Mutating a minibinder against a DUF3247 family protein

The target was a DUF3247 family protein from Gammaproteobacteria.

Target sequence: MSRIAPRIHTDPAQIARLEALLPQLDGETQVELILHDGRRLLGTVAVRPTVQQYRNVAGDEGSNGQLRVDDYDTPVQQHHVWLDEIASIRRLPPRV

Starting sequence of the 64-residue minibinder: SLLTEAEREANRRYRRAEIERFYEYFNRVMREAHKAGLLSDDDLAFLRDTQAIYEEMLAEVDAQ

Co-folded model of the target and the binder:
Amino acid sequence: MSRIAPRIHTDPAQIARLEALLPQLDGETQVELILHDGRRLLGTVAVRPTVQQYRNVAGDEGSNGQLRVDDYDTPVQQHHVWLDEIASIRRLPPRV
Amino acid sequence: SLLTEAEREANRRYRRAEIERFYEYFNRVMREAHKAGLLSDDDLAFLRDTQAIYEEMLAEVDAQ
Repeated sequence: MSRIAPRIHTDPAQIARLEALLPQLDGETQVELILHDGRRLLGTVAVRPTVQQYRNVAGDEGSNGQLRVDDYDTPVQQHHVWLDEIASIRRLPPRV
Repeated sequence: SLLTEAEREANRRYRRAEIERFYEYFNRVMREAHKAGLLSDDDLAFLRDTQAIYEEMLAEVDAQ
């Protein structure tokens, strides 16, 4: 089955940008995410993401990744974020 | 902790090596892109910020 993404990346520098995020996003890490559109999300990484091959709606192939974050205040609410949407990450200290 | 000191040290070494592998890869690709004139000012800022984050992660591992 093909994996579909809204955007894909083929440029080496952009792929390296996506890959550099991964060690910052280990499962169970508390994070603040600033997205390129200005949204700010706080929560817990559900599982460390990976950079994978996707297709866009036009059928072009390239790299992206999916991140799931359990909301800080309402953990049953899970946010799905594409790695290329992330402008910055700040790792937070553990809650307790 | 349920781990011995030797086991904790081995975990630190493993984590440090992982961070170094990602850091080396990132720096290699970004250096080549920079030499080719392909990085914008925003890309250069991201490069510097990421390098600072990786140095912080390495220091955190070393401090444990």

Every structure here, and every gain or loss in binding, was computed rather than measured.

The first step, F22E+F46Y, made the starting design a far poorer predicted binder. Binder F22, in helix 1, had rested against target L22 and P23, and binder F46, in helix 2, against target R17. The variant could not be placed reliably on the target. A carboxylate probably suited the nonpolar leucine and proline badly, although the tyrosine may also have contributed. The starting design remained the incumbent, the best design so far and the basis for the next step.

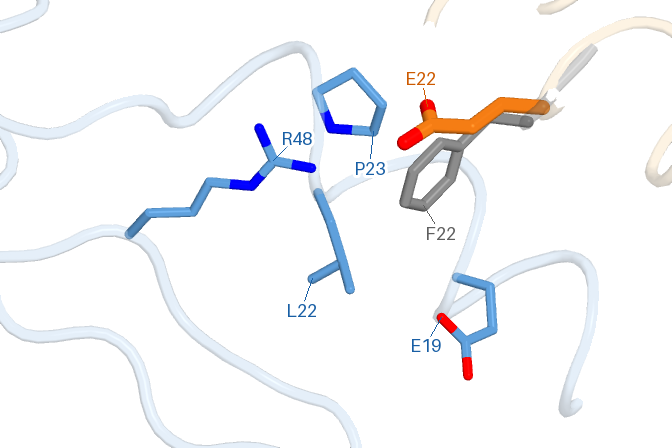
F22E laid onto the earlier pose, with the old side chain in gray, the new one in orange, and target E19, L22, P23 and R48 in blue. Each close-up shows one of several predicted models, with close polar atoms joined by dashes; the text counts only contacts that most of the models share.

R15G+F22Y also gave a much poorer predicted binder. Binder R15 had formed a hydrogen bond to the backbone of target P23 and a salt bridge with target D26. Glycine could supply neither and tends to weaken helices, while tyrosine added a hydroxyl to a ring with nonpolar partners. Either change could explain why no dependable complex emerged.

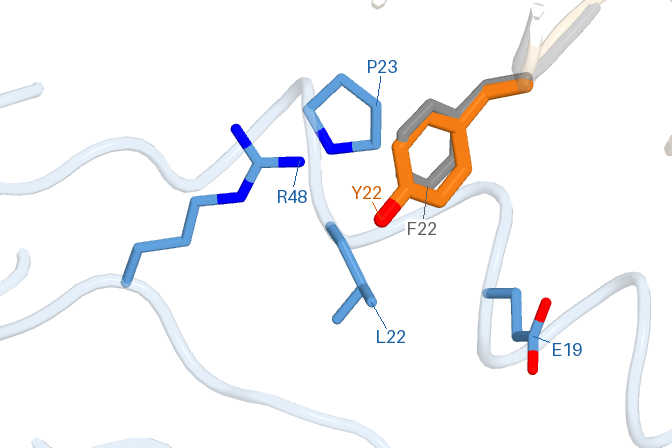
F22Y beside target E19, L22, P23 and R48.

With F22S+Y25R+M30F+M57L, the design was a poorer predicted binder. It shifted on the target, and binder S22 made a hydrogen bond to target R48 in place of the ring's packing. Binder R25 formed a salt bridge with target E19 and a hydrogen bond to the backbone of target V51, binder F30 grazed target A16, and binder L57 lay against target P23. New packing appeared elsewhere, but binder R15 lost its backbone hydrogen bond and binder E18 its salt bridge with target R48. The new contacts apparently did not repay the losses.

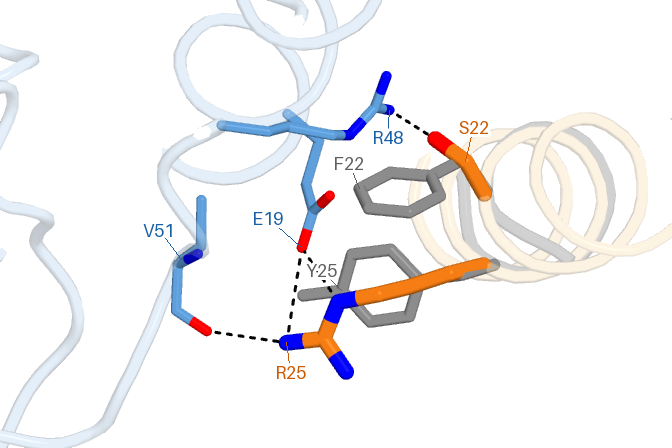
Y25R+F22S near target E19, R48 and V51, with the old binder laid onto the new pose.

The next step, R15N+Y25I, produced a far poorer predicted binder, with no trustworthy placement. Asparagine is neutral and shorter than arginine, so it could not preserve the salt bridge with target D26. Isoleucine replaced a ring that had covered target A16 and E19, and the two costs could not be separated.

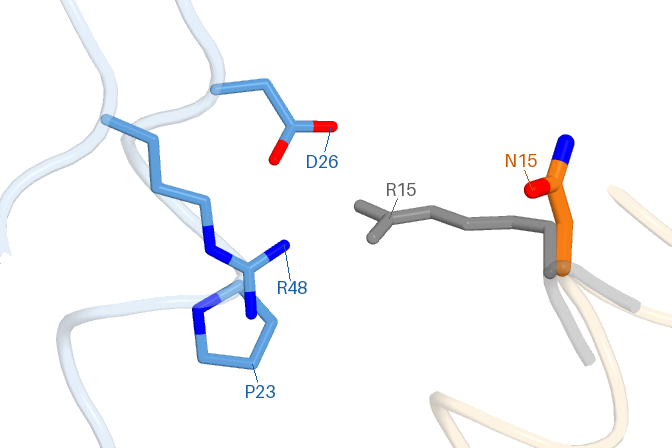
R15N laid onto the earlier pose, with target P23, D26 and R48.

F22D+A33Y+F46E+M57T was a much poorer predicted binder as well, and its position on the target was uncertain. Both mutated phenylalanines became acids, binder M57 gave up the long side chain that had lain along target Q24, and a bulky ring replaced an alanine skimming target A13. Losing so much nonpolar packing at once was a plausible cause.

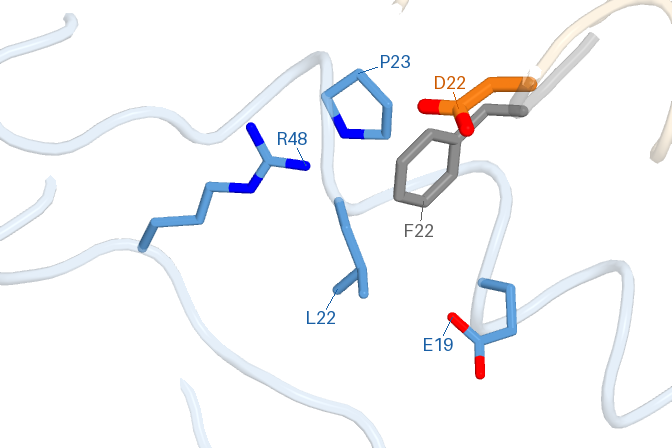
F22D laid onto the earlier pose, with target E19, L22, P23 and R48.

F22S+E24P+Y25R yielded a far poorer predicted binder. The serine and arginine had appeared together in the third step, where a complex could still be modelled, but here none was convincing. Binder E24 had made no lasting target contact, so any harm from proline probably came through distorting helix 1, since proline lacks the backbone NH that a helix uses for hydrogen bonding.

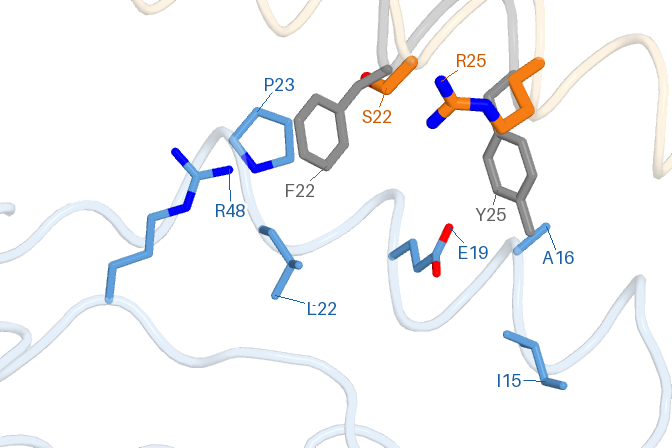
Y25R+F22S with target I15, A16, E19, L22, P23 and R48.

After Y25W+Y54F, the design was a much poorer predicted binder and had no reliable orientation. Tryptophan enlarged the ring beside target A16 and E19. Phenylalanine removed the hydroxyl of binder Y54, a residue that had hydrogen-bonded to the backbone of target A20 while packing against target A20 and P23. This step alone could not distinguish crowding from a lost bond.

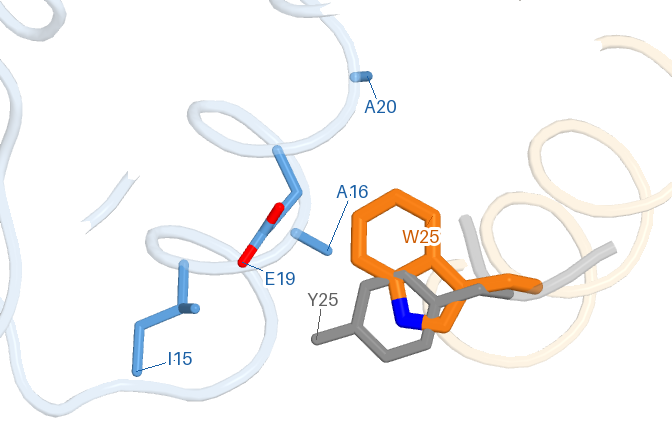
Y25W laid onto the earlier pose, with target I15, A16, E19 and A20.

Y25T+V61I made a poorer predicted binder. Binder T25 kept none of the tyrosine's steady contact with target A16 and E19, and binder position 61 did not engage the target with either side chain. Threonine was perhaps too short to offer anything in return, and its branching near the backbone is unfavorable in a helix.

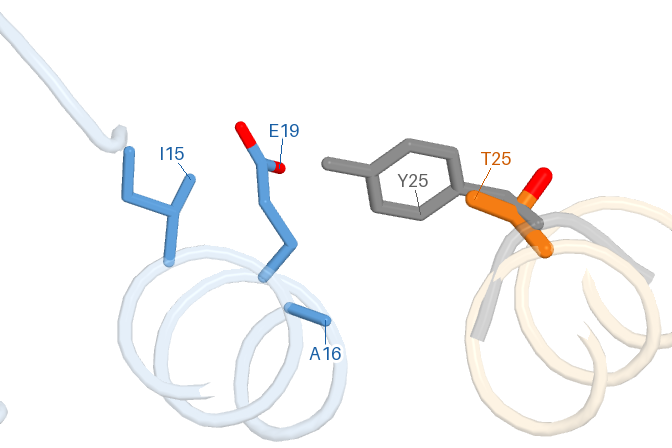
Y25T beside target I15, A16 and E19.

Y54F on its own gave a far poorer predicted binder. The ring remained, yet deleting one oxygen left the design without a credible placement. This suggested that the hydrogen bond to the backbone of target A20 was an anchor, perhaps because covering a polar backbone group without giving it a partner is costly. The mutation was also sufficient to account for the result of Y25W+Y54F, leaving the tryptophan's effect unknown.

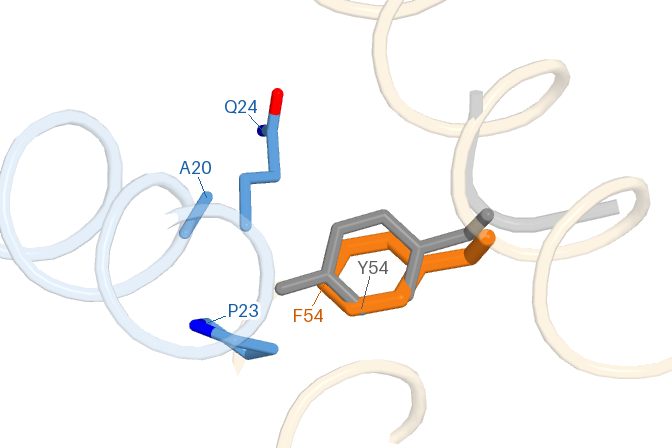
Y54F with target A20, P23 and Q24.

T4S+Y14A+Y25R produced a better predicted binder and replaced the starting design as the incumbent. Binder positions 4 and 14 had no sustained target contact before or after. Binder R25 only brushed target E19, where the tyrosine had packed more fully, so the contacts did not readily explain the gain. A positive charge near that glutamate may have helped, but arginine was never tested alone, and its earlier appearances had both included F22S.

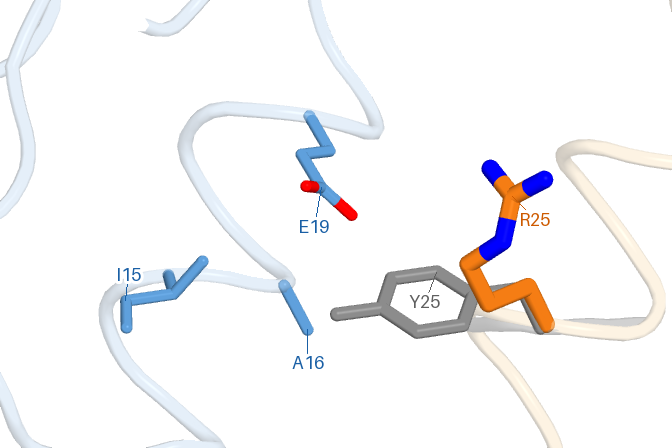
Y25R beside target I15, A16 and E19.

Built on this new incumbent, R15M+M30V+D43Y+F46Y was a far poorer predicted binder, with no dependable complex. It removed the charges behind the salt bridges from binder R15 to target D26 and from binder D43 to target R17. It also shortened binder M30 beside target A13 and added a hydroxyl to binder F46, which had lain against target R17 and L21. Lost charge pairing and disturbed packing could both have mattered.

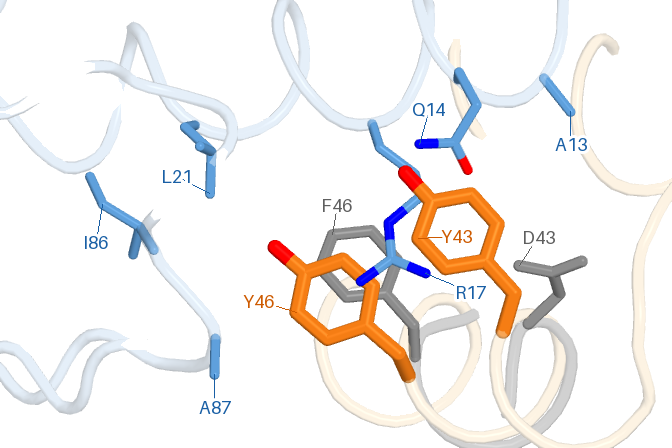
F46Y+D43Y laid onto the earlier pose, with target A13, Q14, R17, L21, I86 and A87.

V29T+T50A+E60I left the design a much poorer predicted binder that could not be positioned with confidence. Binder V29 had nestled against target P12 and A16, nonpolar partners unlikely to welcome threonine's hydroxyl. Binder E60 had formed a salt bridge with target R91, which isoleucine could not do. Binder T50 had only grazed target A20, making its mutation a less obvious suspect.

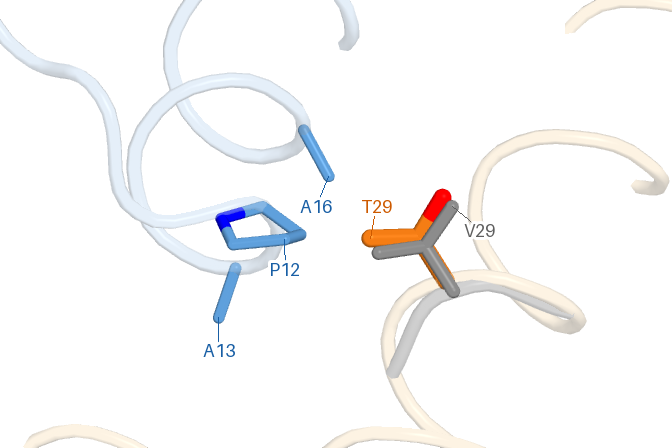
V29T laid onto the earlier pose, with target P12, A13 and A16.

The single mutation I53T gave a better predicted binder and was carried forward. Both isoleucine and threonine packed against target Q24, so no new contact accounted for the improvement. A smaller, partly polar side chain may have been a better neighbor for the glutamine amide, although no hydrogen bond between them was seen.

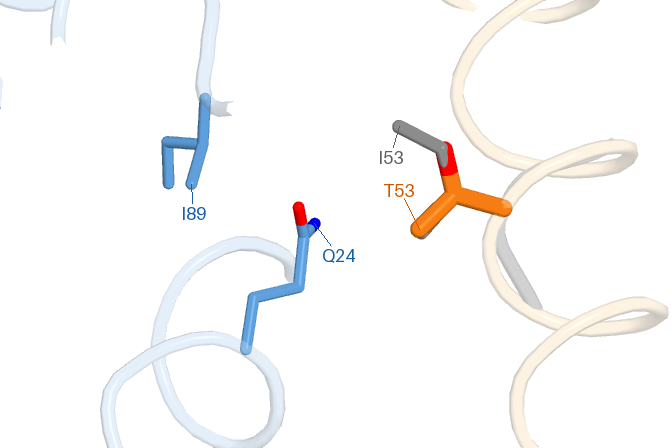
I53T with target Q24 and I89.

With H34D+L38K+L47W+Q51L, the design was a better predicted binder, and all four mutations entered the incumbent. Binder K38, in a loop, now lightly touched the oppositely charged target D11, while the other three positions still made no steady contact. The unmutated binder D42 gained a salt bridge with target R17. Improved charge pairing was a reasonable explanation, though no single mutation could be credited.

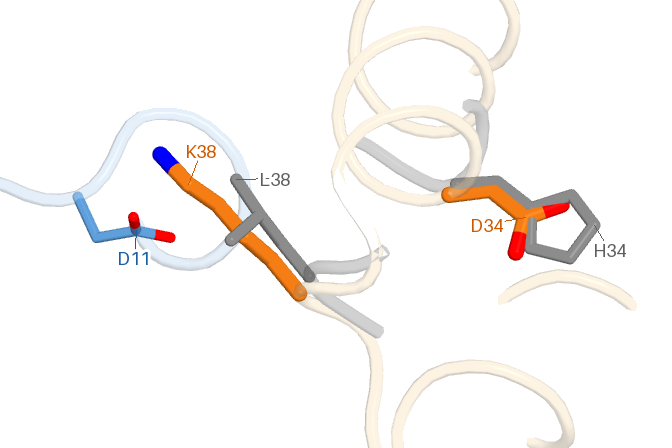
L38K+H34D with target D11.

F22S+V29P+R31E+L44K resulted in a far poorer predicted binder whose placement was unresolved. Serine removed a ring that, in this incumbent, lay against target E19 and P23. Proline replaced the valine facing target P12 and A16 and probably disrupted helix 1 too. Binder R31 and L44 had no lasting target contacts, so their mutations were less likely causes.

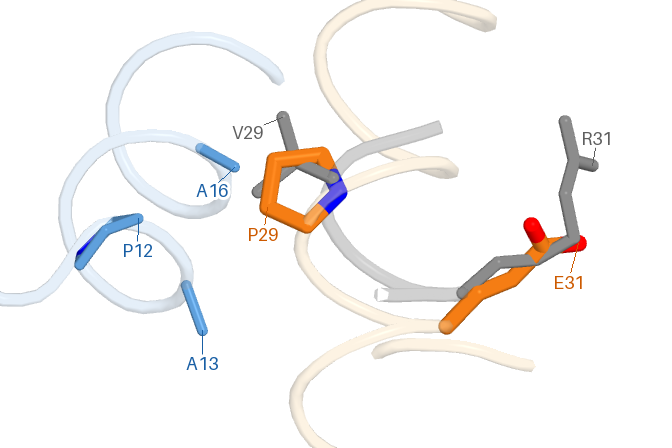
V29P+R31E with target P12, A13 and A16.

R15Y+T53E+M57Y+E60D likewise made a much poorer predicted binder, with no convincing complex. Tyrosine at binder position 15 could not keep the salt bridge with target D26. In helix 2, a charge arrived beside target Q24, a rigid ring replaced the flexible methionine fitted against target P23, Q24 and R91, and an acid paired with target R91 was shortened. Any of these might have spoiled the fit.

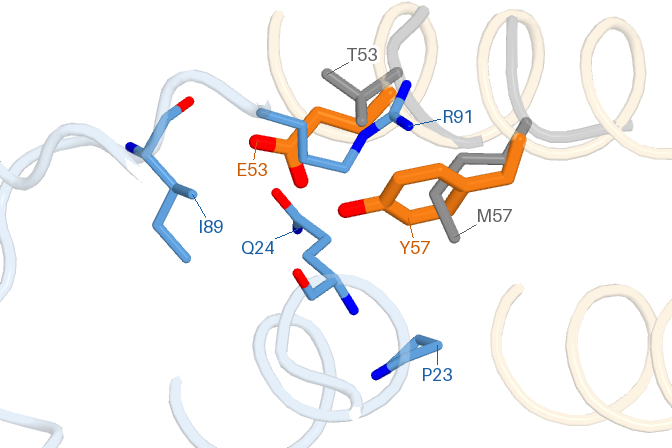
M57Y+T53E laid onto the earlier pose, with target P23, Q24, I89 and R91.

The step E18W+K38N+F46Y+E56Y gave a far poorer predicted binder that lacked a reliable orientation. It removed the glutamates that had formed salt bridges with target R48 and R91, along with the lysine near target D11, so lost charge pairing probably contributed. F46Y, facing target R17 and L21, had now appeared in three large setbacks, but always with other plausible causes.

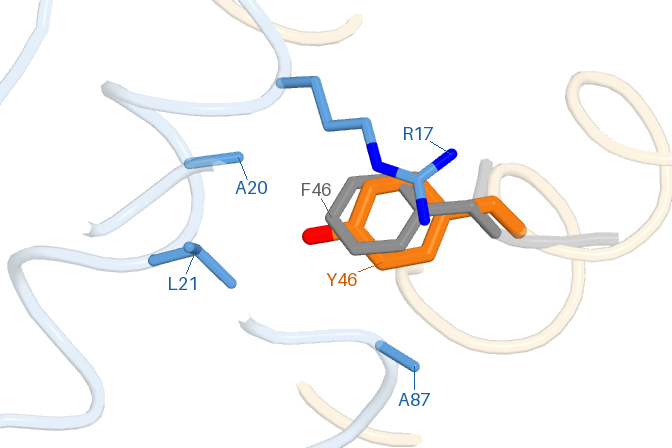
F46Y laid onto the earlier pose, with target R17, A20, L21 and A87.

L44K+A45R was a better predicted binder and became the incumbent. Neither position in helix 2 held a steady target contact before or after. Elsewhere, binder F26 gained packing against target R17 and binder D43 gained a hydrogen bond to target Q14, while binder F22 lost its packing against target E19. The benefit therefore seemed indirect, perhaps a small adjustment in how the helices sat.

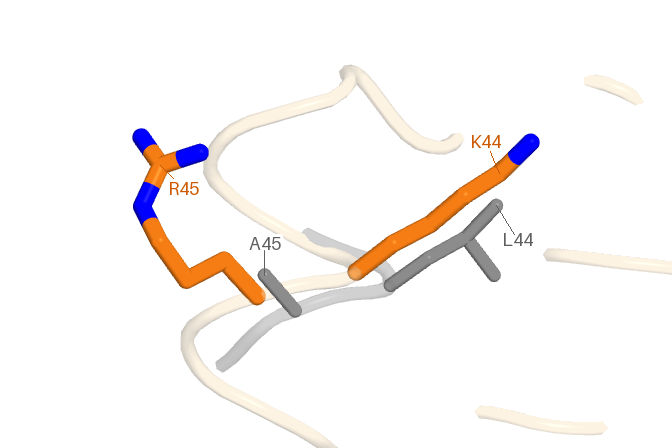
A45R+L44K, with no target residue close enough to be drawn.

That incumbent was the best design overall. It carried T4S+Y14A+Y25R+H34D+L38K+L44K+A45R+L47W+Q51L+I53T and was a far better predicted binder than the starting design, with a confidently modelled interface.

Final sequence: SLLSEAEREANRRARRAEIERFYERFNRVMREADKAGKLSDDDKRFWRDTLATYEEMLAEVDAQ

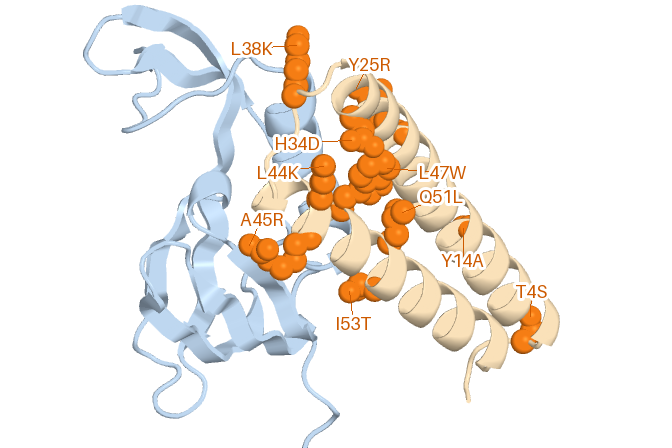
The final complex, with the target in pale blue, the binder in pale orange, and side chains that differ from the start as orange spheres.

Against this target, the predictions favored a mostly nonpolar binder face laid along the helical stretch from target P12 to Q24. From binder helix 1, F22 covered target L22 and P23, F26 covered target A16, R17 and A20, and V29 and M30 met target P12, A13 and A16. From binder helix 2, F46 lay against target R17 and L21, and M57 against target P23 and Q24. The clearest preferences came from single mutations: tyrosine over phenylalanine at binder position 54, where the hydroxyl could reach the backbone of target A20, and threonine over isoleucine at binder position 53, beside target Q24.

Around that face, the predictions favored complementary charges. Binder R15 paired with target D26 and bonded to the backbone of target P23, and in the final model binder R25 formed a salt bridge with target E19. Acidic side chains answered the target's arginines, with binder E18 at target R48, binder D42 and D43 at target R17, and binder E56 and E60 at target R91. The individual worth of these pairs was not isolated.

The predictions argued most directly against removing the hydroxyl of binder Y54. On the weaker evidence of combined mutations, they also argued against replacing binder R15, F22 or F46, making binder V29 polar, removing the acids that faced target arginines, or putting proline into helix 1. Every step that improved predicted binding kept those features intact.